Editing a nanobody against a bacterial VOC domain-containing protein

The target, a bacterial VOC domain-containing protein: MNGQVTYFELPSTDIDATQQFWGSLFGWKFNEGNFPGYSMIQGSEPMGGSPHDDATRHPRIYFAVDDIAAAVSRVRELGGTAEDPVTIPSGLFAHCKDDQGVEFSLSQQA

The starting nanobody, numbered sequentially along its chain: DVQLQESGGGLVQAGGSLRLSCAASGSTLSGLISGWWRQAPGKEREFVARINRSGNTYLADSVKGRFTISIDSAENTLALQMNRLKPEDTAVYYCFAFFMDIYWGQGTQVTVSS

Predicted starting complex, target first:
């Protein structure tokens, strides 16, 4: 199983303010990606994104796994919740919560 | 496999309404950002609308007040309600979904006649 953080999101209600804060703090740039309403973060490692008009007030964290089906089953066995994996061209992901409701996501590279 | 399939396009007179649907298989739309782009003949694709995981919507100025975007989580479908249609809305409409990468449907034709 892996557990390395591979992606993160910083939700934003005011993207200009977000760019000002994080750009001033770390020198990160927030470039609009494939459509209005989501910015890609340049300069971070791992890479991240910023969904606009998102009221969530905490980062979303994505953990790498070698076998997402096995990881999802294990999350459920441990008392957490997990959605079924979603397939996209870059791989698979699943949104989860631990047994106390802490949100996280799992990611498997294609 | 993740697949997006649009439906609901067609011919409608100016001032009329259409409702487009995008059915997703292989993924749950409520966990993604999804939306619509359109492409008129001889023009570049134009952003129409998107809805994020929190349910917040963003619509292009050209359609604001006339179009509404929504997700039906039980049916795993994305919808675009298009009211007060104008000939300028004539285009192929493409649904998309996004999670780190963007994924496109095949498109559905909307034609608005005078």
């Amino acid at each position: 199983m892996n557990g390395q953080v591979t992606y993160f999101e910083l939700p934003s209600t005011d993207i200009d303010a977000t760019q000002q804060f994080w750009g001033s703090l770390f020198g990160w740039k927030f470039n609009e990606g494939n459509f209005p309403g989501y910015s890609m973060i340049q300069g971070s490692e791992p890479m991240g994104g910023s969904p606009h008009d998102d009221a969530t007030r905490h980062p979303r964290i994505y953990f790498a796994v070698d076998d997402i089906a096995a990881a999802v089953s294990r999350v459920r066995e441990l008392g957490g919740t997990a959605e079924d994996p979603v397939t996209i061209p870059s791989g698979l992901f699943a949104h989860c919560k631990d047994d106390q409701g802490v949100e996280f996501s799992l990611s498997q590279q294609a | 496999d993740v697949q997006l399939q649009e439906s609901g396009g067609g011919l409608v007179q100016a001032g009329g309404s259409l409702r487009l649907s995008c059915a997703a298989s292989g993924s749950t739309l409520s966990g993604l950002i999804s939306g619509w782009w359109r492409q008129a003949p001889g023009k570049e694709r134009e952003f129409v609308a998107r809805i994020n995981r929190s349910g917040n919507t963003y619509l292009a100025d050209s359609v604001k007040g006339r179009f509404t975007i929504s997700i039906d989580s039980a049916e795993n479908t994305l919808a675009l309600q298009m009211n007060r249609l104008k000939p300028e809305d004539t285009a192929v409409y493409y649904c998309f979904a996004f999670f780190m990468d963007i994924y496109w449907g095949q498109g559905t034709q909307v034609t608005v006649s005078s």

Every structure and change in binding described here is a prediction, not a measurement.

Problem: In round 1, what does L32M+F98Y, spanning CDR1 and CDR3, do to the starting design?

Solution: Predicted affinity decreases. L32 rests against target F93, and F98 against target F35 and Y38; the variant has no reliable pose. A more flexible chain or an added hydroxyl may disturb this aromatic packing, but the edits cannot be judged separately. The start remains the current lead.

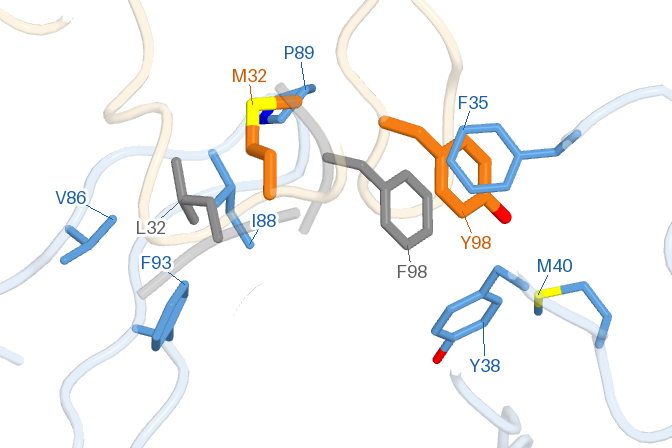
L32M+F98Y near target F35, Y38 and F93, with old side chains gray, new ones orange and target residues blue. Throughout, dashed lines are the polar contacts of just the one model drawn; some don't hold up in repeat predictions, and the text doesn't count them.

Problem: Round 2 tries F99S in CDR3. How does serine compare?

Solution: It is expected to hurt. F99 nestles among target Y62, I88, F93 and H95, a largely hydrophobic patch that small, polar serine probably cannot fill. The variant cannot be confidently placed, and F99 stays.

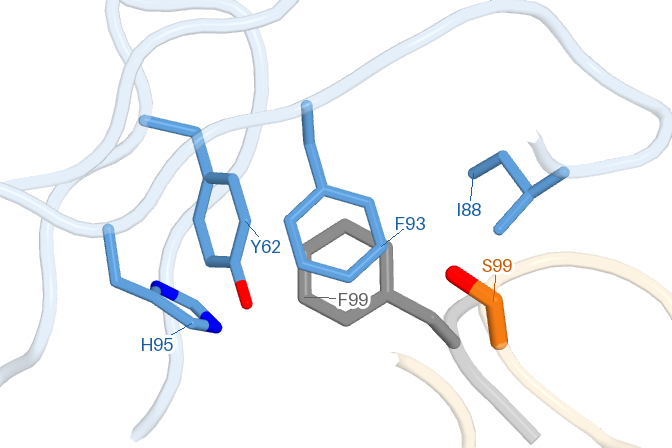
F99S with target Y62, I88, F93 and H95.

Problem: What follows from F96P+Y103W, both in CDR3, in round 3?

Solution: The pair is predicted to weaken binding and is dropped. F96 touches target F35 and Y103 touches target P89, but the new pose is uncertain. Proline might distort the backbone, or tryptophan might be too bulky.

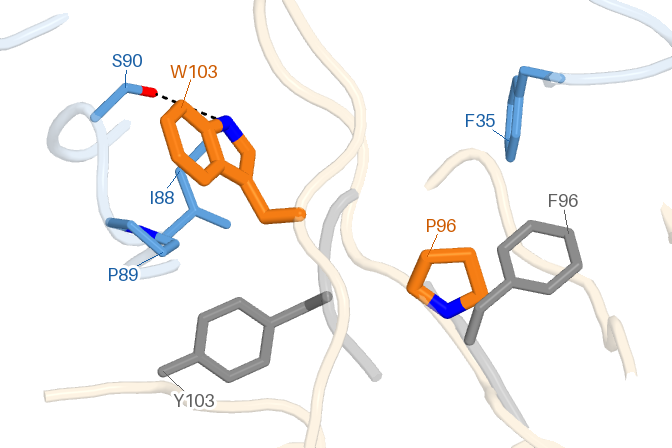
F96P+Y103W with target F35, I88, P89 and S90.

Problem: Round 4 makes F96I. Can isoleucine stand in for phenylalanine?

Solution: Predicted affinity falls, so F96 is retained. No dependable pose emerges even though isoleucine is hydrophobic, suggesting that a flat ring suits target F35 better than a branched chain.

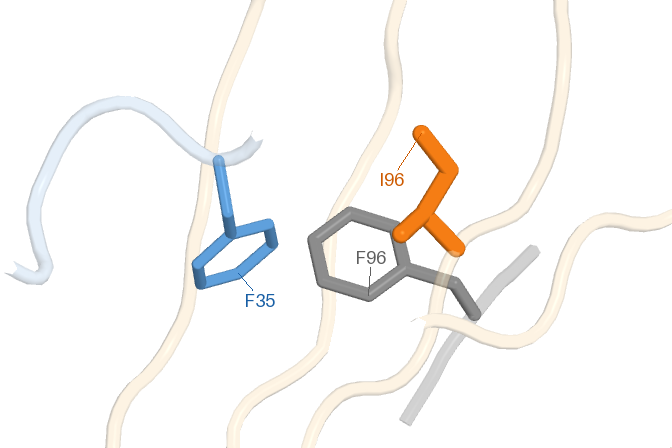
F96I beside target F35.

Problem: How does R53H, in CDR2, fare in round 5?

Solution: It is expected to hurt and is set aside. Binder R53 lies near the like charge of target R60, so mostly neutral histidine should ease repulsion. Yet the variant's placement is unclear, a result the contacts do not explain.

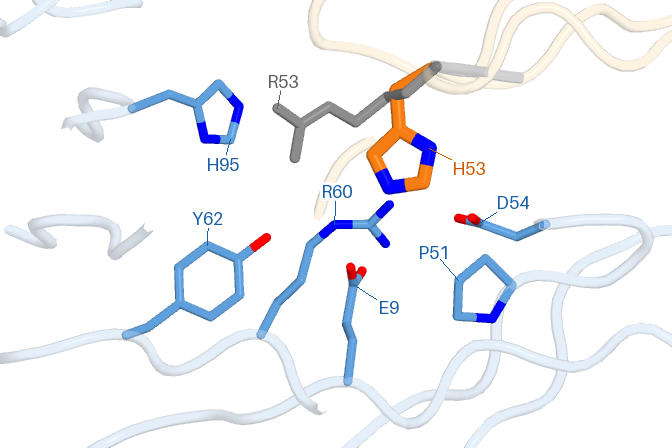
R53H laid onto the earlier pose, near target E9 and R60.

Problem: Round 6 combines R50N+I102Q, in CDR2 and CDR3. What changes?

Solution: Predicted affinity is about the same, and the current lead stands. The pose shifts: position 50 trades a salt bridge with target D53 for a hydrogen bond to the target P36 backbone, while Q102 lacks I102's steady contact with target N34. New packing by binder V2, S27 and T28 on target P89, T87 and V86 may offset the losses, which include binder I33's contact with target F35.

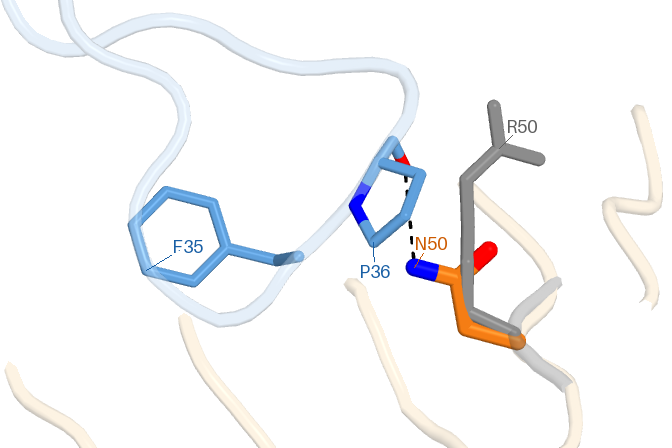
R50N near target F35 and P36, with the old binder laid onto the new pose.

Problem: What does D101S+I102D do to CDR3 in round 7?

Solution: It is predicted to weaken binding and is discarded. D101 hydrogen-bonds to target S90 and I102 leans on target N34. Moving the negative charge along the loop leaves no trustworthy pose, though this round cannot say which edit matters.

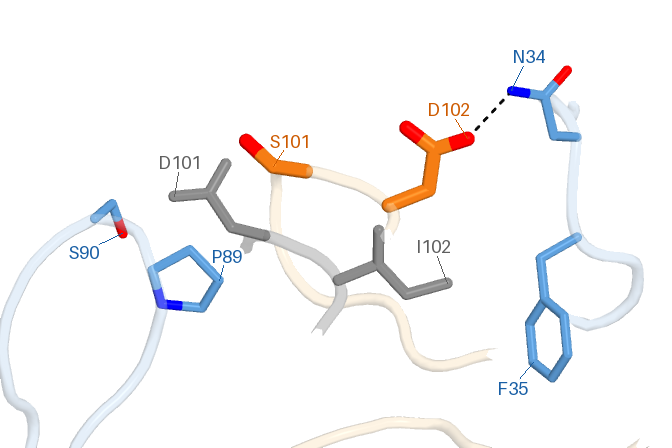
D101S+I102D with target N34, F35, P89 and S90.

Problem: Round 8 puts I33N into CDR1. What is the effect?

Solution: Predicted affinity decreases, and I33 stays. It lies against target F35 and Y38, rings that probably offer a polar amide little in return for shedding water. The variant's position on the target is unresolved.

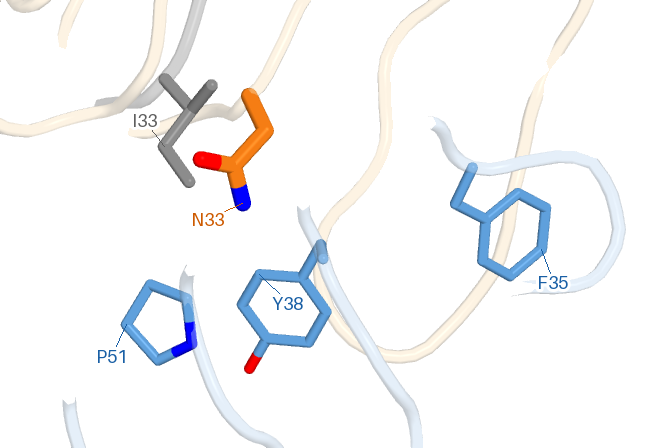
I33N with target F35, Y38 and P51.

Problem: How does F96E, in CDR3, compare in round 9?

Solution: Glutamate is expected to hurt and is rejected. It replaces the ring touching target F35 with a charge, and no convincing pose results. Together with F96I, this suggests an aromatic preference.

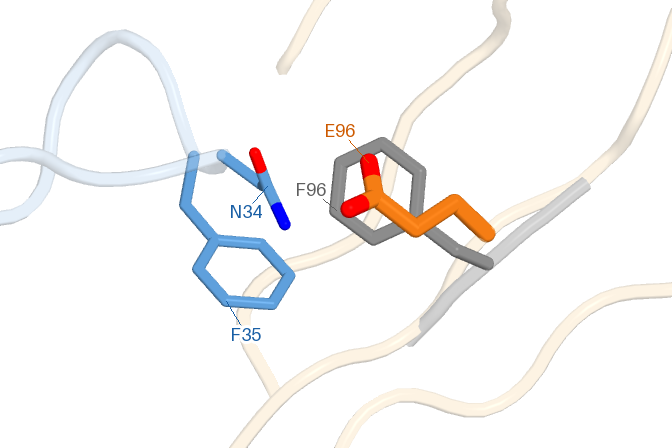
F96E with target N34 and F35.

Problem: Round 10 tries I102S in CDR3. What happens?

Solution: Binding is predicted to weaken, so I102 remains. Serine offers less surface to target N34, and the pose becomes doubtful. Size may matter more than polarity, since glutamine was tolerated here, albeit alongside R50N in a shifted pose.

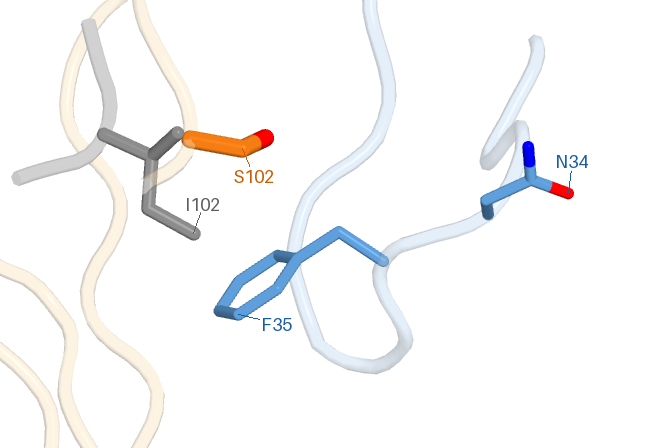
I102S with target N34 and F35.

Problem: What does the CDR3 edit D101S do alone, in round 11?

Solution: Predicted affinity increases, making this the current lead. The hydrogen bond to target S90 disappears, and serine finds no steady partner. Elsewhere, binder V2 gains target P89, L32 gains target I88, and R50 hydrogen-bonds to the target P36 backbone. Removing the charge may let the binder settle better. Round 7's setback therefore likely came from I102D or the combination.

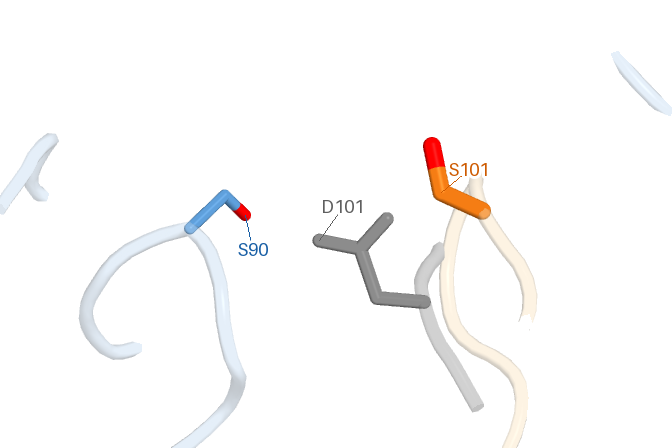
D101S beside target S90.

Problem: Round 12 adds Y103F, in CDR3, to the current lead. What does removing a hydroxyl do?

Solution: It is predicted to strengthen binding greatly and is carried forward. The ring keeps target P89 and now reaches target I88, nonpolar neighbours that plausibly prefer phenylalanine. Binder V2 also picks up target T87 and M100 picks up target Y62, although L32 loses target I88.

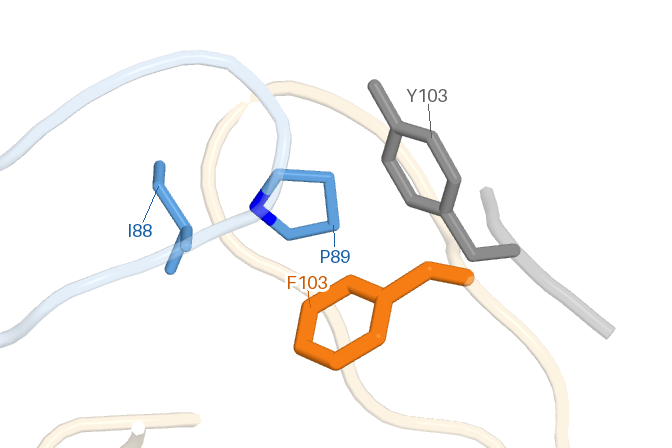
Y103F with target I88 and P89.

Problem: How does N56P, in CDR2, fare in round 13?

Solution: Predicted affinity decreases sharply, and N56 is kept. Its hydrogen bond to the target D53 backbone is one that proline, having no donor, cannot make. Binder R50 and N52 also lose their bonds to that residue, and M100 leaves target Y62, suggesting that N56 supports a wider network.

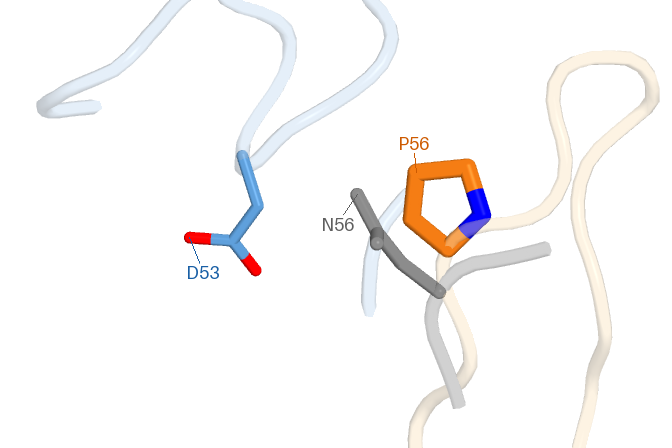
N56P beside target D53.

Problem: Round 14 tries Y58I in CDR2. Does the ring matter?

Solution: Predicted affinity barely moves, and the current lead keeps Y58. Isoleucine also rests on target P36, so nonpolar surface may suffice. Binder N56 gains packing on target D53, while W37 loses target F35 and R50 loses its bond to target P36.

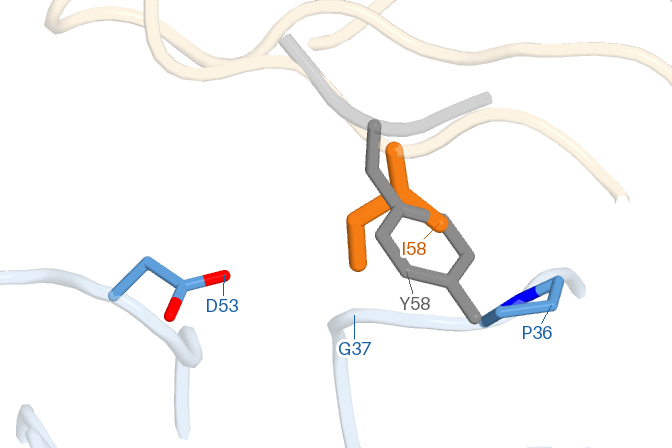
Y58I with target P36, G37 and D53.

Problem: What comes of T28F, in CDR1, in round 15?

Solution: It is expected to hurt badly and is dropped. Threonine sits against target V86, whereas phenylalanine only grazes it, perhaps being too large to fit. Binder S27 loses its hydrogen bond to the target T87 backbone, and V2 loses target P89. New backbone hydrogen bonds from binder V2 and G31 to target T87 and H95 apparently do not compensate.

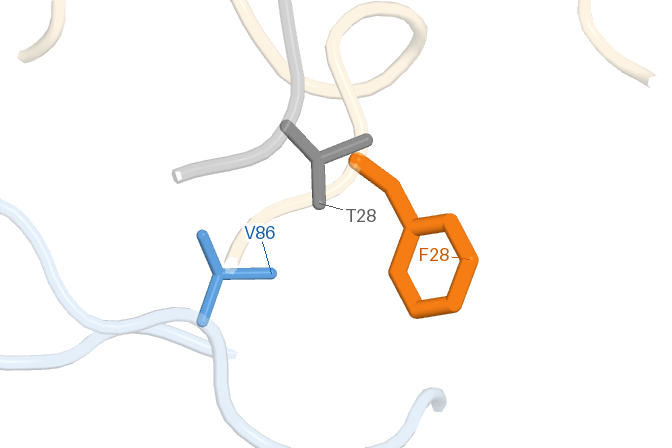
T28F beside target V86.

Problem: Round 16 makes M100G in CDR3. What is the result?

Solution: Binding is predicted to weaken greatly, so M100 stays. Methionine lies against target Y7 and Y62. Glycine has no side chain to cover those rings and may loosen the loop; no clear pose is found.

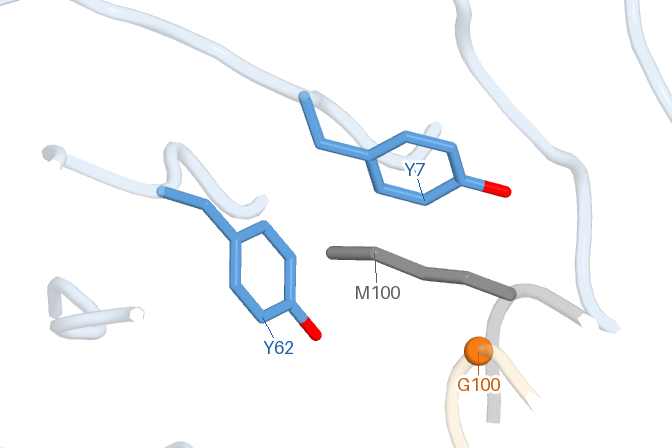
M100G with target Y7 and Y62.

Problem: In round 17, what does G31A+R53S, in CDR1 and CDR2, do?

Solution: The pair is expected to help and becomes the current lead. G31 only brushes target F93, while alanine's methyl meets target V86. Serine at 53 has no steady contact, giving up arginine's salt bridge to target E9 in the previous lead but also its proximity to target R60. Binder W37 gains a hydrogen bond to the target N34 backbone and N56 packs against target D53, while F103 loses target I88. Added packing or reduced repulsion could contribute, but neither edit is isolated, and R53H shows that removing the charge need not help.

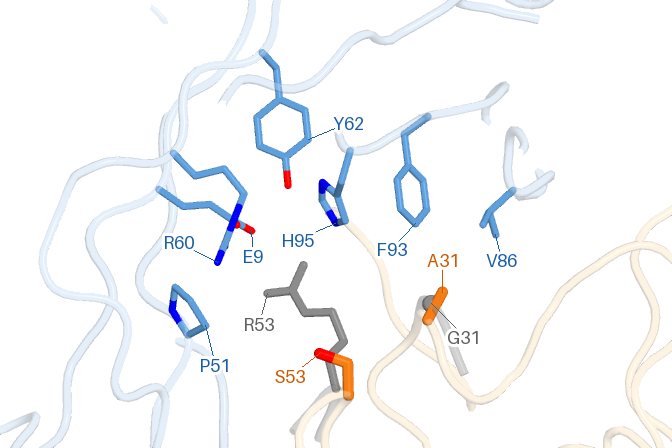
G31A+R53S with target E9, R60, V86 and F93.

The best design carries G31A+R53S+D101S+Y103F, with a confidently modelled interface and much higher predicted affinity than the start: DVQLQESGGGLVQAGGSLRLSCAASGSTLSALISGWWRQAPGKEREFVARINSSGNTYLADSVKGRFTISIDSAENTLALQMNRLKPEDTAVYYCFAFFMSIFWGQGTQVTVSS

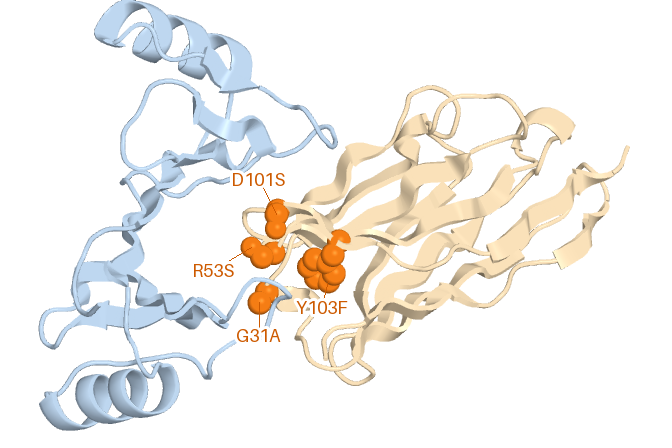
The whole final complex, target pale blue and binder pale orange, with side chains that differ from the start as orange spheres.

The predictions favor a binder that covers this target's exposed rings with hydrophobic side chains. Target F35 is surrounded by binder I33, W37, F47, F96 and F98, with an aromatic ring preferred at 96 and a nonpolar chain at 33. Binder F99 and M100 supply bulk against target Y7, Y62, I88 and F93. Along target V86 to P89, the favored arrangement has compact residues at binder 28 and 31, an uncharged serine at 101 and phenylalanine at 103.

Around target D53, the predictions favor the polar network of binder R50, N52 and N56, although R50 was replaceable in one paired edit. Binder 58 accepts either tyrosine or isoleucine. The edits to avoid are small or polar replacements at binder 33, 96, 99 and 100, serine or probably aspartate at 102, histidine at 53, proline at 56 and a bulky ring at 28.